Q: The target is UPF0250 protein GCM10010995_09330, from Thiotrichales: MSNNGKKETPENKKEQALPAETTKAEGSETKQTETLFEFPCRFPIKIMANPQKEVAEFVLNTLEKYIENPEKIEFTTRESKTGKYISITAIFEATSKEQLDNIYQALSGHPEIHMVL

The starting antibody Fv, with heavy (HC) and light (LC) chains each numbered sequentially, is: VH: EVQLLESGGGLVQPGGSLRLSCAASGFTLSSYYISWVRQAPGKGLEWVSSISASNGYTYYADSVKGRFTISRDNSKNTLYLQMNSLRAEDTAVYYCARANGGNRPRERQLSVWGQGTTVTVSS VL: QAVLTQPASLSASPGASASLTCTLRSGFYVDSFFIYWYQQKPGSPPQYLLRYDSDSDKQQGSGVPSRFSGSKDASANAGILLISGLQSEDEADYYCMIYKLRKIVFGGGTKLTVL

Predicted complex (target, then binder):
Amino acid sequence: MSNNGKKETPENKKEQALPAETTKAEGSETKQTETLFEFPCRFPIKIMANPQKEVAEFVLNTLEKYIENPEKIEFTTRESKTGKYISITAIFEATSKEQLDNIYQALSGHPEIHMVL
Amino acid sequence: EVQLLESGGGLVQPGGSLRLSCAASGFTLSSYYISWVRQAPGKGLEWVSSISASNGYTYYADSVKGRFTISRDNSKNTLYLQMNSLRAEDTAVYYCARANGGNRPRERQLSVWGQGTTVTVSS
Amino acid sequence: QAVLTQPASLSASPGASASLTCTLRSGFYVDSFFIYWYQQKPGSPPQYLLRYDSDSDKQQGSGVPSRFSGSKDASANAGILLISGLQSEDEADYYCMIYKLRKIVFGGGTKLTVL
């Protein structure tokens, strides 16, 4: 039994260094022959966006829509040196390629988001 | 048959306490996201509290934080809402409602509802 | 300001259609949420109707007639419940709902009158 009322928080531990390219091989290629990842796994996604304060909330709401345990999301935000962009890193439990594809598509459709890695 | 049955409502004075129960049958309570939802007379639905499947994380509406505690007893397959420091605005019918599945995104519709139990906070 | 706003009441004739809106507050984007809809008749608990995200990702509640359907209007930042071929038994209160970081938010509800 748990009486902890709030688990979701945007602040997280140090960003995991694992490069996202190992997890985005599923891009727009034709029916990929296979996915090399075993699910479930801890998956880092990096979002580059305009520095609008509402973008981080959009990212968290979008992730919650597709993630079984959103209270375990590790979430950090960094501003670029020039202040022209923010970088959002979210680490979560990925459960399928379909889940990742849904997240990637939903985030990439937002006009304030420039790149999802 | 999947069912939820609330009990423990009644008349209580402001500042008093009450414990509501929600007995589950036909399913294992800890495998589901379960909520308390209340409805004041003539008003809309208001979410009160939830407990997540498996890990048992708890969530509360701002209006009840610090006063209400959600819990479950897996041996009795029963959900509880301990309500302390009751106020007149807590007067409502209290429903328990179960999501259709555990934590899975597409199974979170509140598909099973009890009949509700009435709490009246009045001097 | 409420997170979800619904008109308090709506009237429509039998056989017509009713379009019930659920508008999200500024700063929330309807595309980020599954929109859940519930019907409640007097003296009864709410009953789940349907969930809507897109035409390819939606779910009808068990036993809910197909004349109930969901949609979204992104330009209005709203979820929509459409009830076509209105029948007298459709007279009820209707609530929209979302999950926000494992918490539940209900709209204020719309009383639909069929007259």

A: All structures and outcomes here are computational predictions, not measurements.

Q: The first trial changes HC threonine 58 to serine and LC tyrosine 29 to glycine. Thr58 grazes target Asn4, Gly5 and Lys6; Tyr29 rests against target Phe58. What does this do to the complex's strength?

A: It is predicted to weaken it greatly, so the start remains the reference, the design to beat. No reliable pose emerges. Glycine removes a ring that probably matters, though the two replacements aren't separated.

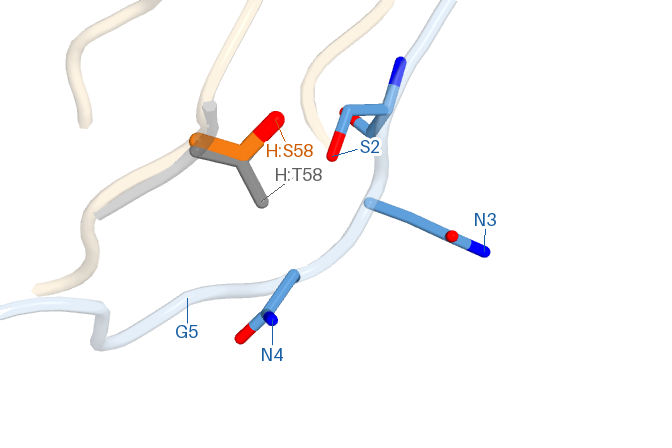
HC threonine 58 (gray) to serine (orange), overlaid on the reference pose, with target Ser2 through Gly5 (blue). In every panel, a dashed line is a polar contact in that particular model; a bond that most other predictions lack is treated as absent in the text.

Q: HC Asn103 hydrogen-bonds to target Asn69. Is changing asparagine 103 to lysine better, worse or the same for binding?

A: Worse, by prediction, with no dependable pose. Lysine's long, charged side chain may be unable to reproduce the short amide's hydrogen bond.

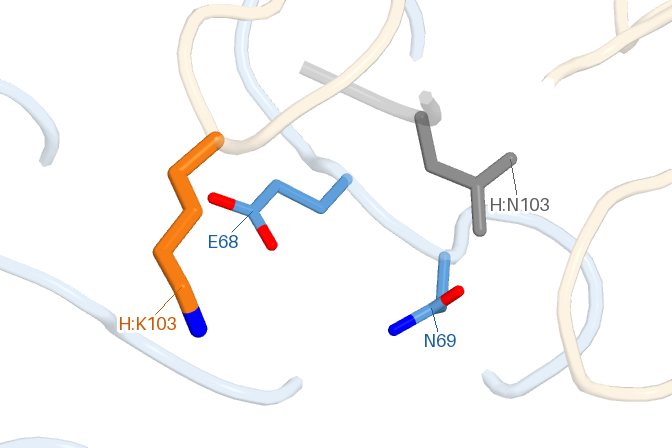
HC asparagine 103 to lysine, overlaid on the reference pose, with target Glu68 and Asn69.

Q: HC Pro105 lies against target Lys65 through Glu68, while HC Thr58 skims the target's N-terminal stretch. Does changing proline 105 to arginine and threonine 58 to leucine reduce affinity?

A: Yes, predicted affinity falls, and the binder's placement is uncertain. Proline's compact ring may suit that surface better than flexible arginine, but either replacement could be responsible.

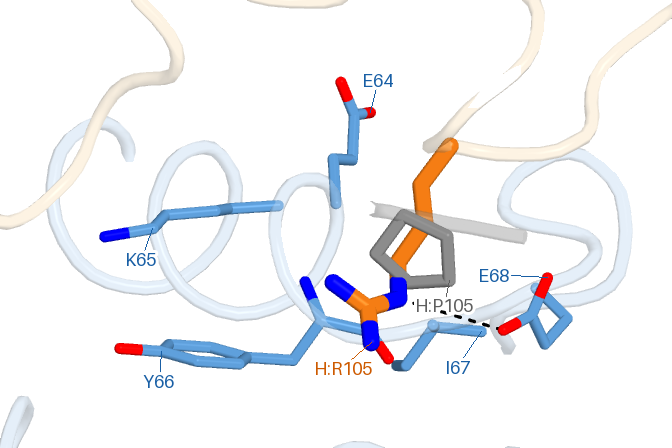
HC proline 105 to arginine, with target Glu64 through Glu68.

Q: True or false: HC threonine 58 to isoleucine alone, at that same glancing contact, would cost some binding.

A: False; it gains predicted binding and becomes the reference. Ile58 makes no steady target contact, but neighboring HC Tyr59 gains a hydrogen bond to target Glu71. The benefit seems indirect, perhaps through how this part of CDR-H2 sits.

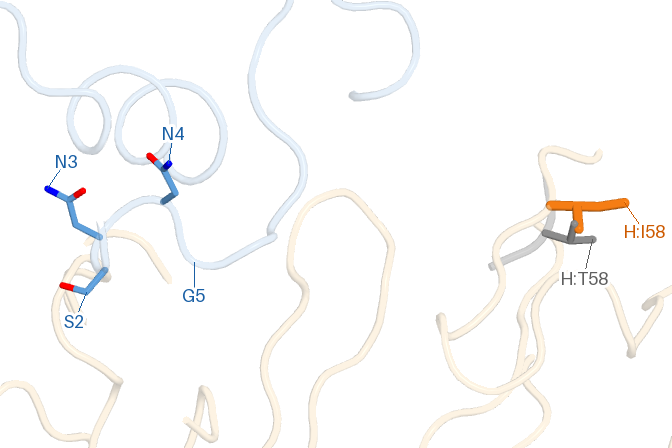
HC threonine 58 to isoleucine, with target Ser2 through Gly5.

Q: HC Arg104 only brushes target Glu68. Would you classify arginine 104 to asparagine as affinity-enhancing, affinity-reducing or neutral?

A: Affinity-enhancing in the predictions, so it joins HC Ile58 in the reference. Asn104 has no lasting target contact, but the pose shifts, and HC Pro105 and LC Asp53 regain packing against target Lys65. A smaller side chain may let CDR-H3 settle more closely.

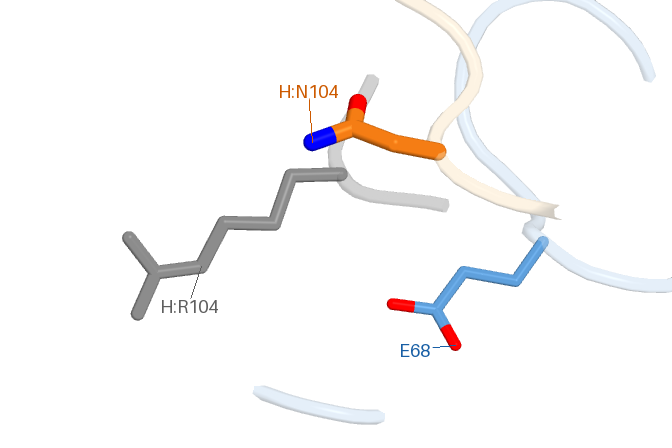
HC arginine 104 to asparagine, with target Glu68.

Q: HC Gly56 has no consistent target contact, and LC Tyr29 meets target Phe58. What do glycine 56 to tryptophan and tyrosine 29 to lysine do to the complex's strength?

A: They sharply weaken the modelled complex, leaving no trustworthy pose. Lysine is probably a poor partner for a phenyl ring, and tryptophan could crowd its own loop; their shares are unknown.

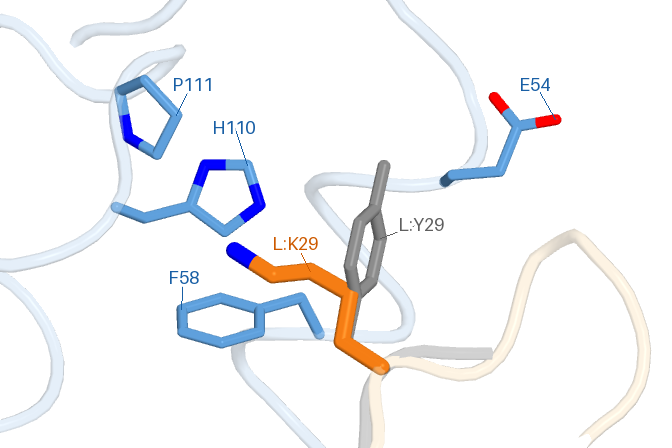
LC tyrosine 29 to lysine, overlaid on the reference pose, with target Glu54, Phe58, His110 and Pro111.

Q: LC Gly27 and Tyr99 lightly touch target Glu54 and Glu64, respectively. Is glycine 27 to asparagine with tyrosine 99 to arginine better, worse or the same as the reference?

A: Far worse for predicted binding. In a different pose, Arg99 forms a salt bridge with target Glu64 and leans on Glu71, while Asn27 finds no steady partner. The new charge pair apparently doesn't make up for losing the earlier arrangement.

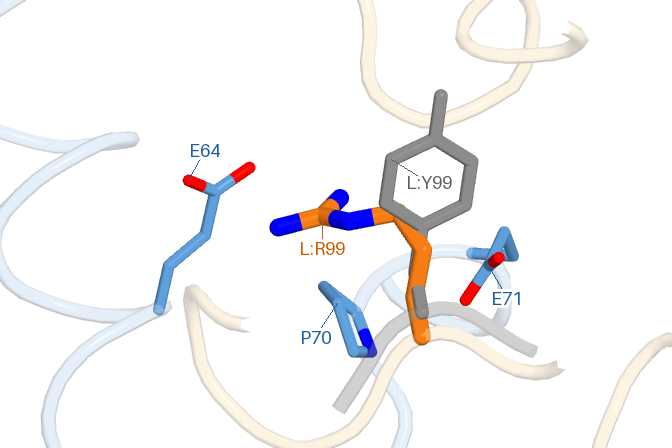
LC tyrosine 99 to arginine, with the old binder overlaid on the new pose, beside target Glu64, Pro70 and Glu71.

Q: HC Pro105 covers target Lys65 through Glu68, and LC Tyr29 contacts target Phe58. Does proline 105 to valine with tyrosine 29 to lysine reduce affinity?

A: Yes, computed affinity drops steeply, without a convincing pose. Valine lacks proline's backbone constraint, and lysine lacks tyrosine's ring. Both losses plausibly matter, though neither is isolated.

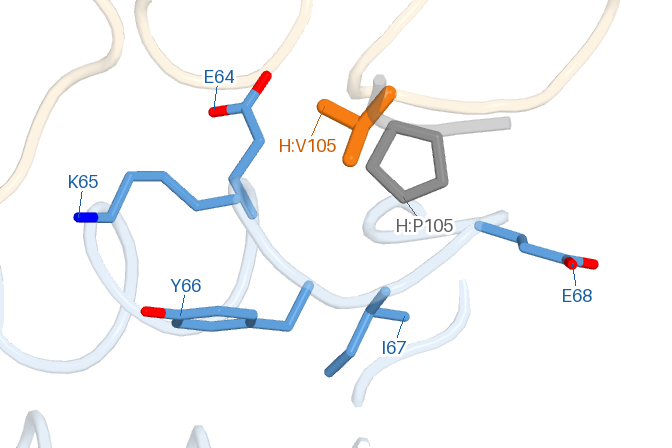
HC proline 105 to valine, overlaid on the reference pose, with target Glu64 through Glu68.

Q: HC Arg108 hydrogen-bonds to the backbone of target Glu64, Ile67 and Glu68. LC Leu101 sits against target Leu60, and its backbone hydrogen-bonds to Glu64. True or false: arginine 108 to histidine with leucine 101 to threonine would cost binding.

A: True, much predicted binding is lost, and the docking is uncertain. Histidine may be too short to reach those backbone groups, and threonine offers less hydrophobic surface.

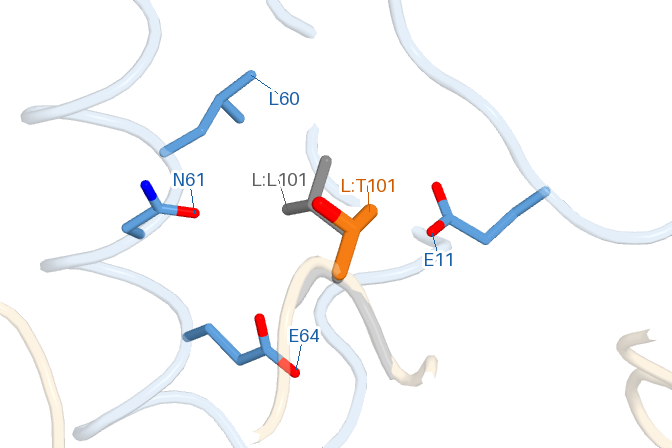
LC leucine 101 to threonine, overlaid on the reference pose, with target Leu60, Asn61 and Glu64.

Q: HC Asn103 now rests on target Glu68. LC Arg102 lies against target Glu64, Pro70 and Glu71, with a backbone hydrogen bond to Glu64 and a salt bridge to Glu71. How would you classify asparagine 103 to proline with arginine 102 to tyrosine?

A: Strongly affinity-reducing, as modelled, with no reliable placement. Tyrosine cannot keep the salt bridge, and proline may distort CDR-H3; either could explain it.

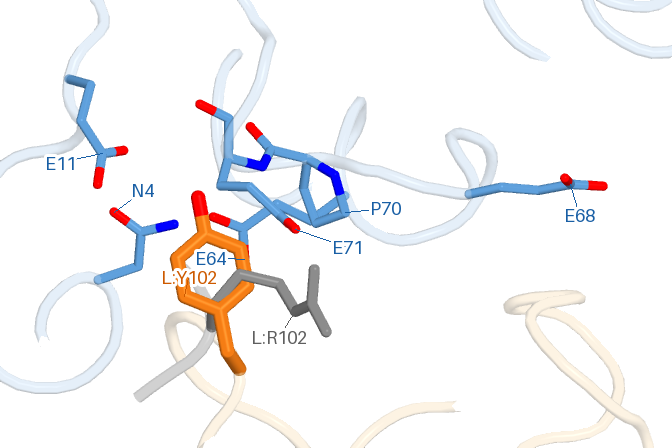
LC arginine 102 to tyrosine, with target Glu64, Glu68, Pro70 and Glu71.

Q: Starting from those same contacts, what does LC arginine 102 to histidine alone do to the complex's strength?

A: It is predicted to weaken it greatly, and no dependable pose remains. Here the loss belongs to this position alone. Shorter and mostly uncharged, histidine probably cannot replace arginine between the target's glutamates.

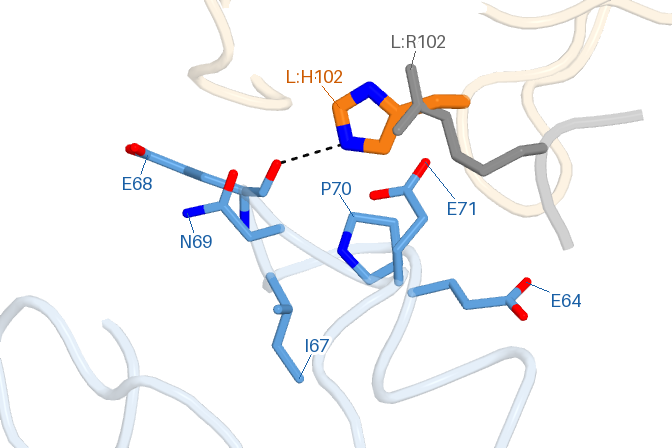
LC arginine 102 to histidine, with target Glu64 and Ile67 through Glu71.

Q: LC Phe34 presses against target Lys65, and LC Leu101 contacts target Leu60 and Glu64. Is phenylalanine 34 to glutamate with leucine 101 to isoleucine better, worse or the same?

A: Far worse in predicted binding, with the pose unresolved. Glutamate might seem suited to lysine, but the ring may serve better by covering its hydrocarbon stem. Isoleucine's different branching could also spoil the fit.

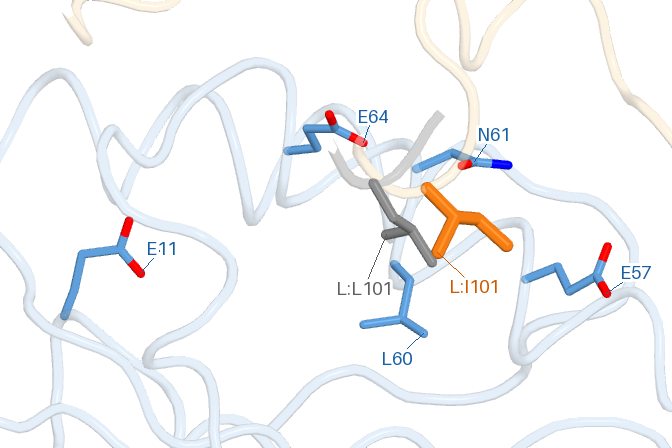
LC leucine 101 to isoleucine, with target Glu57, Leu60, Asn61 and Glu64.

Q: HC Asn55 has no stable target contact, and LC Lys100 grazes target Asn61 and Glu64. Does asparagine 55 to glutamate with lysine 100 to serine reduce affinity?

A: No, it raises predicted affinity, and both replacements enter the reference. Glu55 forms a salt bridge with target Lys72, while Ser100 just brushes target Asn61.

The pose shifts. The LC Leu101 backbone gains a hydrogen bond to target Asn61, and LC Arg102 gains a salt bridge to target Glu64 and a hydrogen bond to the Pro70 backbone. HC Asn103 loses its packing on target Glu68, and HC Arg108 its bonds to the backbone of target Glu64 and Ile67. The new charge pairs likely help, but neither replacement can take sole credit.

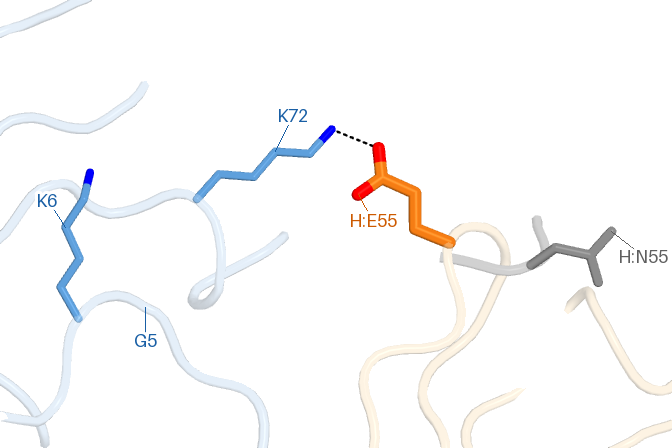
HC asparagine 55 to glutamate, with target Gly5, Lys6 and Lys72.

Q: HC Tyr57 leans on target Glu71. True or false: tyrosine 57 to valine would cost binding.

A: True, predicted binding falls, so the reference stands. Val57 still touches target Glu71, and the LC Leu101 backbone gains a hydrogen bond to target Glu64, but HC Asn103 loses its packing against target Asn69. The broader ring may support this edge of the interface better.

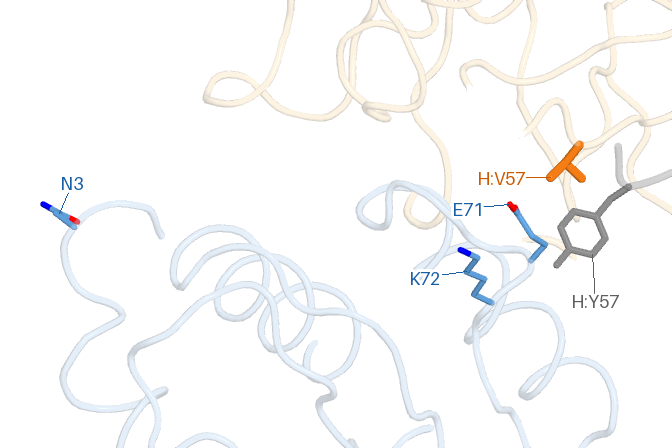
HC tyrosine 57 to valine, with target Asn3, Glu71 and Lys72.

Q: Which design is best overall?

A: The one combining HC asparagine 55 to glutamate, threonine 58 to isoleucine and arginine 104 to asparagine with LC lysine 100 to serine. Its predicted binding is far better than the start's, with moderate confidence in the interface.

Its sequence is: VH: EVQLLESGGGLVQPGGSLRLSCAASGFTLSSYYISWVRQAPGKGLEWVSSISASEGYIYYADSVKGRFTISRDNSKNTLYLQMNSLRAEDTAVYYCARANGGNNPRERQLSVWGQGTTVTVSS VL: QAVLTQPASLSASPGASASLTCTLRSGFYVDSFFIYWYQQKPGSPPQYLLRYDSDSDKQQGSGVPSRFSGSKDASANAGILLISGLQSEDEADYYCMIYSLRKIVFGGGTKLTVL

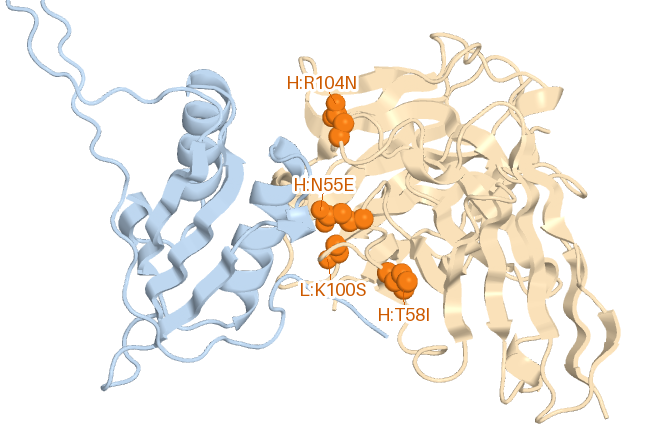
The final complex, with the target pale blue, the binder pale orange and side chains differing from the start as orange spheres.

Q: What does this target want from a binder?

A: The predictions favor matching charges and close packing along target Glu57 through Lys72. Single replacements give the clearest support to a long, positive LC Arg102 between target Glu64 and Glu71, a short amide at HC Asn103 beside target Asn69, and an aromatic HC Tyr57 against target Glu71. They also favor HC Ile58 and Asn104, which seem to act indirectly.

Paired replacements suggest, less firmly, an acidic HC Glu55 facing target Lys72, a small LC Ser100, an aromatic LC Tyr29 on target Phe58 and a hydrophobic LC Leu101 on target Leu60. Around target Lys65, the favored design keeps the rings of HC Pro105 and LC Phe34, plus a salt bridge from LC Asp53.

The predictions argue against stripping away those rings, shortening LC Arg102, or adding a charge merely because an opposite one lies nearby, especially where it displaces existing packing or hydrogen bonds.